The target is the flagellar assembly factor FliW from Planctomycetia, or possibly one domain of it: MLLNSRFLGELNCNDDQVVEFPTGMIGLSSYHQWALIEDPVDHRISWLQSVGSFEIALPLIRPKDEIEQYDVRVSPELLQPLQLADSDRLGVYSVVEAYGLNQICTNLRAPVLINLDRHLGVQVVTNDEQPMQLELIGFAVNFRKSA

The starting design is a 79-residue minibinder: SLSLLLSPDFQKVAKRIAEYFRERIRAFKELKKAYERLKKAGILTKEEEKAFEEILREMREFLRYFGPRMPEEDQKEIQ

In silico complex, binder last:
Amino acid sequence: MLLNSRFLGELNCNDDQVVEFPTGMIGLSSYHQWALIEDPVDHRISWLQSVGSFEIALPLIRPKDEIEQYDVRVSPELLQPLQLADSDRLGVYSVVEAYGLNQICTNLRAPVLINLDRHLGVQVVTNDEQPMQLELIGFAVNFRKSA
Amino acid sequence: SLSLLLSPDFQKVAKRIAEYFRERIRAFKELKKAYERLKKAGILTKEEEKAFEEILREMREFLRYFGPRMPEEDQKEIQ
């Protein structure tokens, strides 16, 4: 299908790139269909482009690829929308946030989880009740430093 | 894991990401201001007030979870 994105330009997406989020995402609960697309310039970044809105897209990273001590726990109840079978691939993503080139972070507190085989997604909030999750949630990856 | 910070390619992506979040903040502020004006003028139905409040609640929730650090005055307005 053909999509237009304010941030990615014209996109030609296959049906298997479209992920259904039955409950949407935090602050975007009415947007249920999202195209999962690798950024054409930096493939470590993926985007969820809303199928229904030209102006709505979310940049993502896979925190396990970027953060050595990333460990997230999600209760099985919160995973039910994914309909995960034993052989299904689970994608775990976090939203990249930026206000300028010097303030680039990722929020580990609200991971985006995708069943890559059934094309179903859910965004869950890990809460403050577990200190290890708080450390991972509060961890900000500073994309500007130490190189 | 920090190699992203030095890539010229990532700098282009980061500019796009920053533009996105600045637009989300601006859209929230503009909608909130418009709603306050219309409510004060007394021209909204109860249904219209509920619709504005729901949209603003969702936008505020998004910015609280995914909003980058922003100037303190914008933070206060979103709280």

The site combines target strands, carrying W47, A57 to P59, V95 to Y99 and N107, with loops carrying R6, F7, I26 to S29, D39 to I45 and M132 to E135. The binder's second helix runs past target V41, F7 and Y99. Its third helix lies against target I26 to S29, and the loop that follows reaches Y99. All structures and binding effects here are computed estimates that only experiments could confirm. Each candidate is made from, and compared with, the best design so far, called the parent.

After L5F, R16Y and F62Y, the predicted affinity for the target is lower. In the parent, binder L5 touches target K145, R16 forms a salt bridge with target D39 and a hydrogen bond to the F7 backbone, and F62 rests on target G27, L28 and L58. The candidate cannot be placed reliably on the target, so its contacts offer no explanation. The starting design remains the parent.

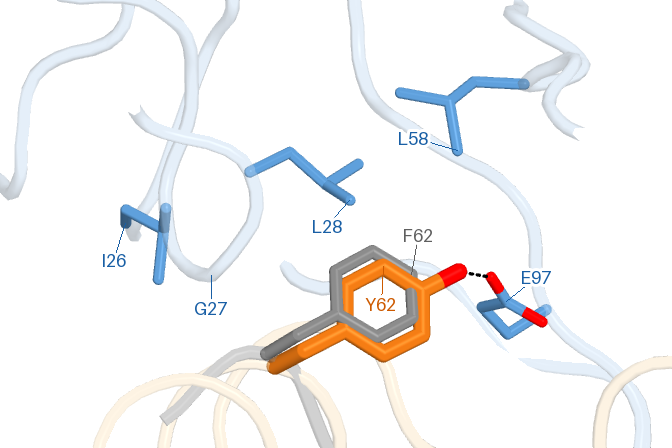
F62Y near target I26, G27, L28, L58 and E97, with the old side chain gray, the new one orange and target residues blue. Only one of the repeated predictions is pictured each time, with dashes for its possible hydrogen bonds; the discussion ignores those that don't recur across predictions.

Predicted binding, given E61L, rises. The glutamate in the third helix lies against target I26, and leucine keeps that contact while also reaching G27. A nonpolar side chain probably covers this greasy patch without the cost of pulling water away from a charge. This candidate becomes the parent.

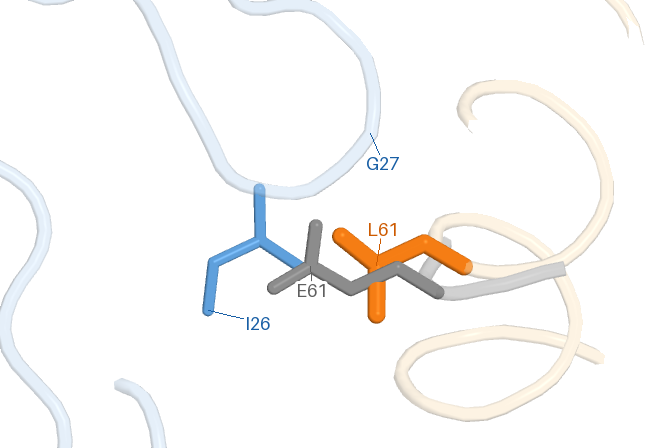
E61L beside target I26 and G27.

One would expect the variant with L2D and P68R to bind more tightly than the parent. Near the binder's N terminus, L2 touches target V141, whereas aspartate finds no lasting partner. In the loop, proline's packing on target A98 and Y99 gives way to a hydrogen bond between arginine and target E97, made through backbone. Binder Q11 and F21 also gain contacts with target L101 and Y99, respectively. Both mutations are carried forward, though this comparison cannot divide the credit.

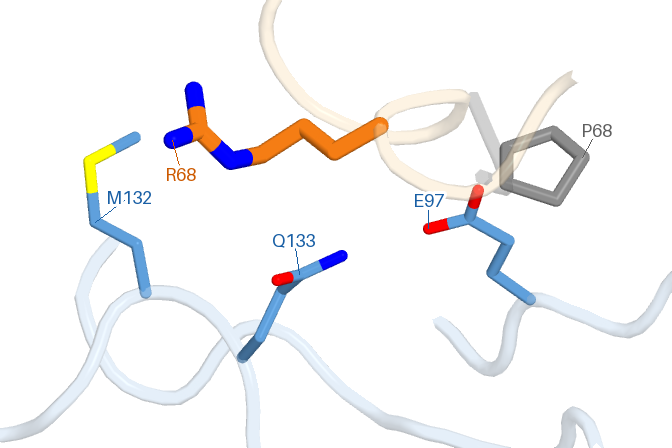
P68R near target E97, M132 and Q133, with the old binder laid onto the new pose.

The combination of D2L, E23S and E58D is flagged as a predicted affinity gain. Position 2 returns to leucine and still has no stable contact. In the second helix, serine gives up the glutamate's salt bridge with target R6 and only grazes R6 and F7. In the third, the shorter aspartate loses a hydrogen bond to the target L28 backbone but keeps G27 and the bonds to S29. Binder K12 now meets target V41, and Y20 and R24 meet target I56. The helices may sit better, but the cause is not isolated. All three mutations enter the parent.

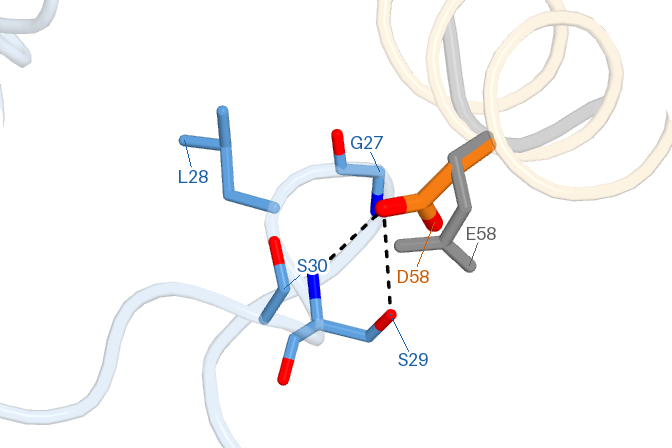
E58D beside target G27, L28, S29 and S30.

The reversion R68P is predicted to underperform the parent. Arginine, which by now lies against target M132 and Q133, is exchanged for a proline back on A98 and Y99. Binder Q11 loses target L101, and F66 loses a backbone-mediated hydrogen bond with target Y99. In this background, the proline's packing apparently does not repay those losses, and R68 stays.

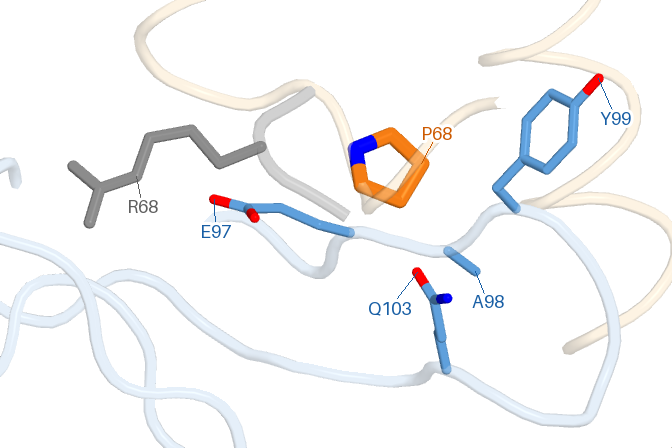
R68P near target E97, A98, Y99 and Q103, with the old binder laid onto the new pose.

After L4D and Y20N, the computed affinity is about the same. Position 4 only brushes the target, at R44 and R144 before and A140 after. In the second helix, Y20 packs against target F7, I56, A57 and P59 and hydrogen-bonds to the A57 backbone. Asparagine keeps that bond and F7, and picks up W47, which may explain why the ring is not missed. The parent is unchanged.

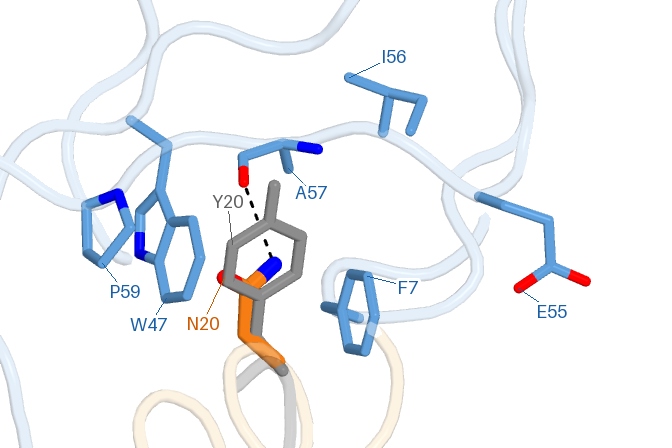
Y20N among target F7, W47, E55, I56, A57 and P59.

Modelled binding, given L4D and F66Q, drops sharply. D4 now forms a salt bridge with target R144 and a backbone-mediated hydrogen bond with R44. At the end of the third helix, F66 sits among target I26, V95, N107 and A110. Glutamine keeps V95, touches L58 and hydrogen-bonds to Q123 and the I26 backbone, but leaves N107 and A110. Since L4D was tolerated in the previous candidate, F66Q is the likelier cause: new hydrogen bonds seem a poor exchange for an aromatic ring in a largely nonpolar hollow. Both mutations are discarded.

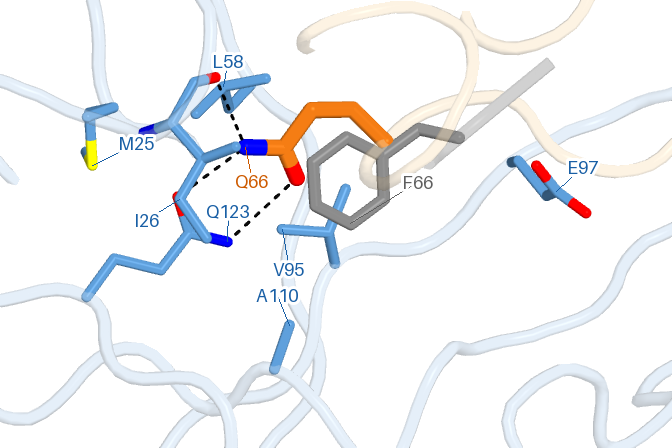
F66Q among target M25, I26, L58, V95, E97, A110 and Q123.

One would expect Y20N alone to bind about as tightly as the parent. Asparagine again holds target F7 and the A57 backbone, trading I56 and P59 for W47, while binder R24 loses its salt bridge with target E55. A small polar residue appears sufficient here. With no clear gain, the parent keeps Y20.

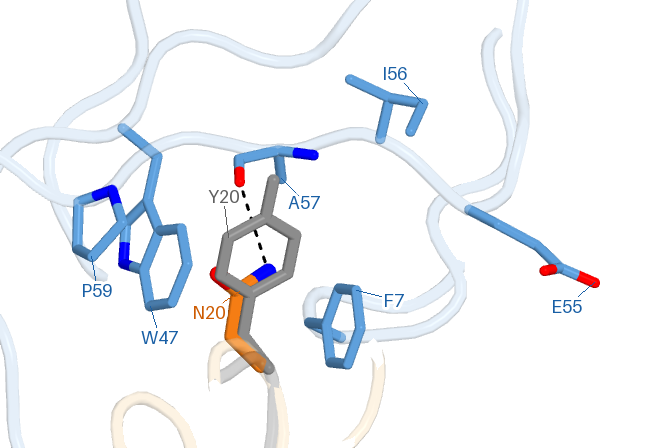
Y20N alone, among target F7, W47, E55, I56, A57 and P59.

For L5M, R16A and E19R, the calculation flags a large affinity loss. Alanine cannot reproduce R16's salt bridge with target D39, its packing on F7 and W47, or its hydrogen bond to the F7 backbone. R19 lacks the glutamate's contact with target F7, and position 5 moves from target I137 to E68 as the binder adopts a different pose. Losing the R16 anchor is a plausible cause, although it is not tested alone. The parent stands.

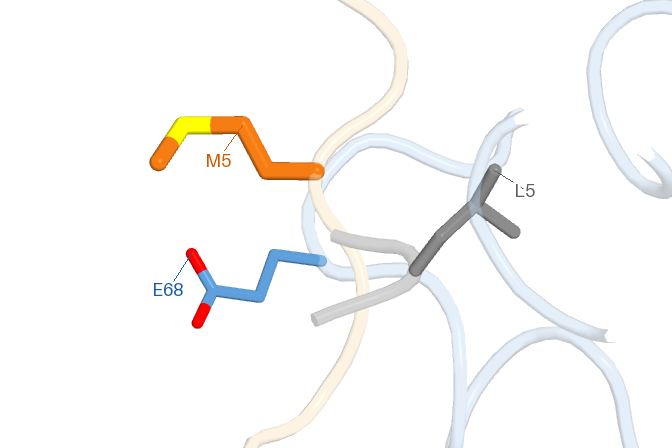
L5M beside target E68, with the old binder laid onto the new pose.

The set S23E, R69P and Q75L is predicted to fall far short of the parent. E23 restores the salt bridge with target R6, and position 75, in the fourth helix, has no persistent contact either way. In the loop, R69 touches target Y99, hydrogen-bonds to Q133 and pairs with E135. Proline abandons these for target E97, A98, Q103 and C105. The new packing and the restored salt bridge evidently do not rescue the candidate, which is set aside.

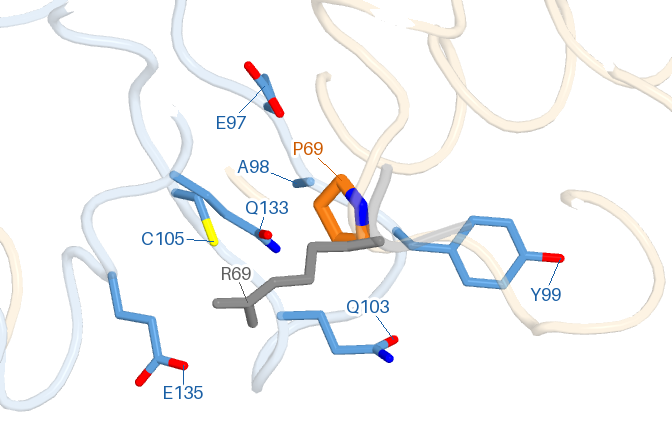
R69P near target E97, A98, Y99, Q103, C105, Q133 and E135.

After R69P alone, the predicted affinity is lower. The proline touches only target E97, and the links to Q133 and E135 are gone, which suggests that a long, positive side chain suits this acidic edge of the site. The loss is smaller than in the previous candidate, so S23E or Q75L probably added to it there. R69 is retained.

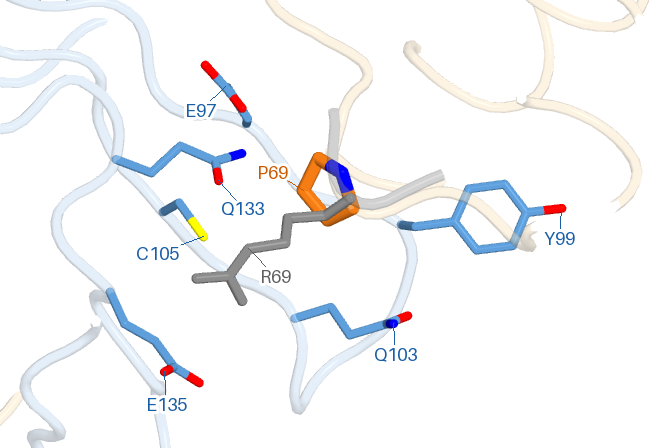
R69P alone, near target E97, Y99, Q103, C105, Q133 and E135.

Computed binding, given Y20N and R68P together, rises. N20 keeps target F7 and the hydrogen bond to the A57 backbone. P68 leaves target M132 and Q133 and nestles against E97, A98 and Y99, now reaching Q103 and C105 as well. Binder F21 shifts away from target P59 and V96 and gains A98, while R22 regains target Y99.

Separately, Y20N was neutral and R68P unfavorable in this same parent, so the predicted benefit belongs to the pair. Perhaps removing the bulky tyrosine lets the binder settle so that the proline fits more fully. This candidate becomes the parent.

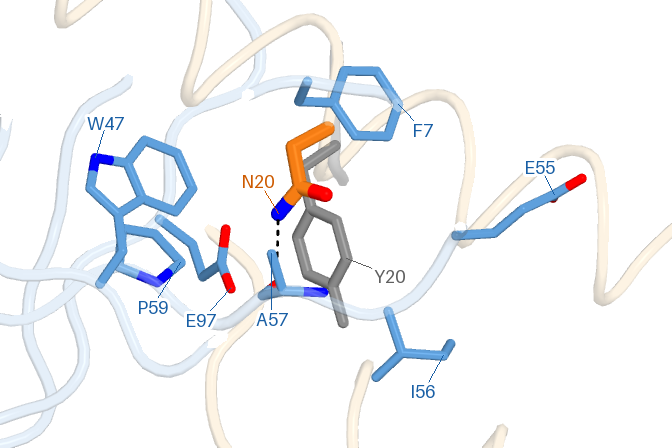
Y20N, made together with R68P, among target F7, W47, E55, I56, A57, P59 and E97.

One would expect the V13W and D74E variant to bind more weakly than the parent. In the second helix, V13 fits among target D39, V41, D42 and I45. Tryptophan adds a hydrogen bond to D39 but loses D42, and neighboring binder residues K12 and R16 lose target V41 and W47, respectively. E74 keeps the aspartate's hydrogen bond to target Y99 and adds packing there. Crowding by tryptophan is the more apparent explanation, though unproven, and neither mutation is kept.

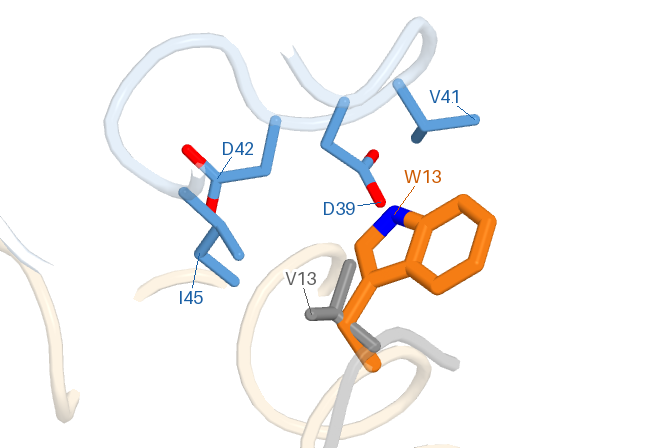
V13W among target D39, V41, D42 and I45.

The pair F66T and R69K is flagged as a likely affinity loss. Threonine reaches only target V95, leaving I26, N107 and A110. Lysine keeps the positive charge but not the salt bridge to target E135, and merely skims Y99 and Q103. Either change could be responsible, and both agree with earlier predictions at these positions. The parent is retained.

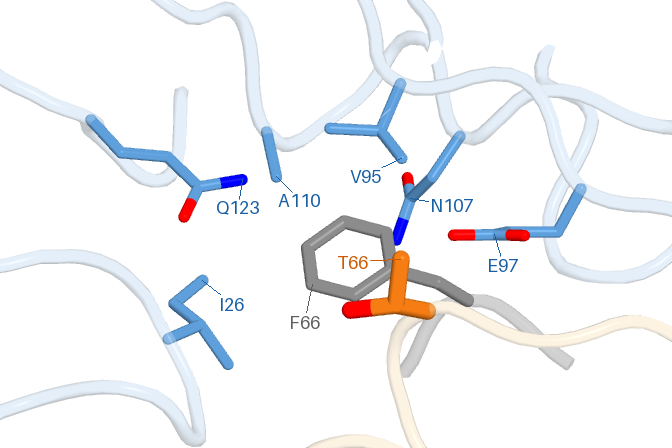
F66T among target I26, V95, E97, N107, A110 and Q123.

The set V13R and R22E is predicted to trail the parent by a wide margin. R13 forms a salt bridge with target D39 and touches W47, but binder R16 loses those very interactions, so one arginine seems to displace the other. Valine's packing on target V41, D42 and I45 disappears too. Further along the helix, R22 lies on target Y99 and hydrogen-bonds to its backbone, whereas glutamate hardly reaches it. This candidate is dropped.

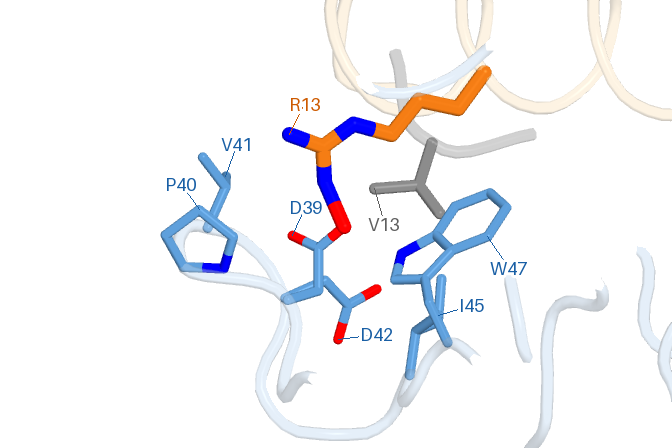
V13R among target D39, P40, V41, D42, I45 and W47.

After F21Y, R24Y and R26Y, all in the second helix, the modelled affinity is much lower. Y21 gains a hydrogen bond to the target V96 backbone and keeps E97, but loses phenylalanine's contacts with A98 and Y99. Y24 touches target L28 in place of arginine's hydrogen bond to the A57 backbone. Y26 removes a positive charge close to target R6 but makes no lasting contact. Any relief from repulsion appears outweighed, and the parent stays.

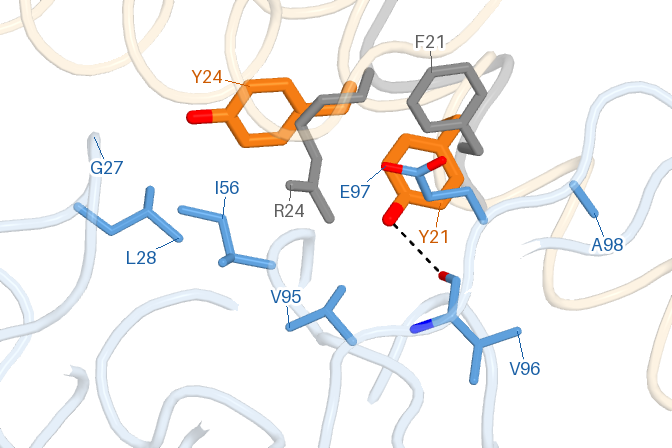
F21Y and R24Y near target G27, L28, I56, V95, V96, E97 and A98.

Predicted binding, given F10L, drops. Early in the second helix, phenylalanine rests on target I104, while leucine contacts G138 and F139 instead. Binder K12 loses target V41, and P68 loses target Q103 and C105. The ring may help hold the binder in position, so that replacing it is felt even at the distant loop. F10 is kept.

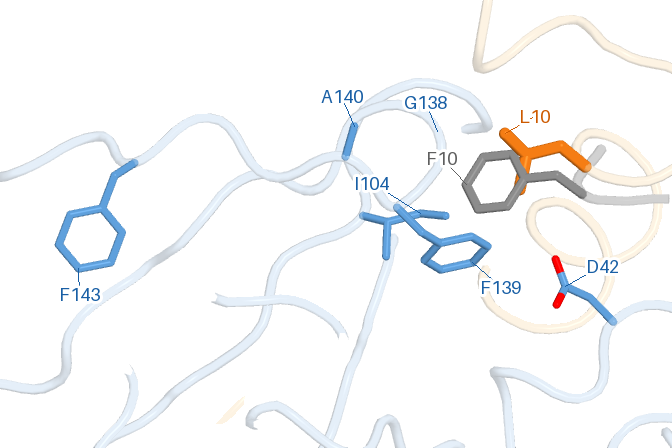
F10L near target D42, I104, G138, F139, A140 and F143.

The best design overall is the parent produced by Y20N with R68P: SLSLLLSPDFQKVAKRIAENFRSRIRAFKELKKAYERLKKAGILTKEEEKAFEEILRDMRLFLRYFGPRMPEEDQKEIQ

It differs from the start by Y20N, E23S, E58D and E61L, since positions 2 and 68 have returned to their original residues. It is predicted to bind far better than the starting design, and its interface is modelled with confidence.

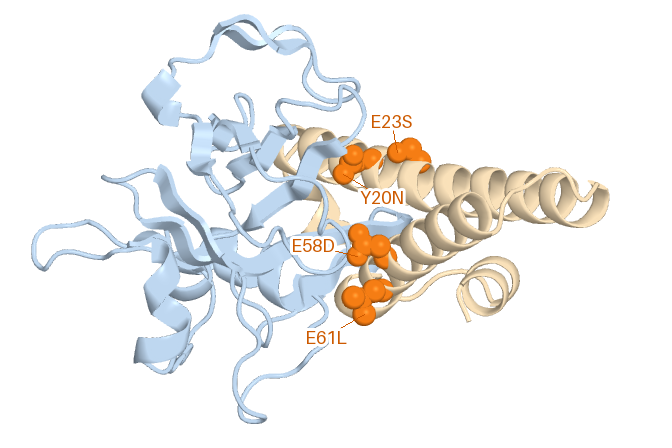
The whole final complex, with the target pale blue, the binder pale orange and the side chains that differ from the start as orange spheres.

Against this target, the predictions favor nonpolar packing framed by well-placed polar anchors. The clearest single-mutation evidence supports leucine at binder position 61 over target I26 and G27, phenylalanine at 10 against target I104, and arginine at 69 beside target E135. Grouped mutations suggest keeping F66 in the hollow around target V95, a compact V13 near target V41 and I45, and R16 paired with target D39. Binder F21 and R22 line the target strand at E97 to Y99, while R24 bonds to the target A57 backbone, D58 bonds to target S29 and F62 covers target L28 and L58.

Position 20 can hold the target A57 backbone with either tyrosine or asparagine, but proline at 68 is favored over arginine only alongside the asparagine. The predictions argue against polar replacements at 66, bulky or charged residues at 13, proline at 69 and removal of R16. They also caution against valuing a new hydrogen bond or salt bridge without checking what packing it displaces.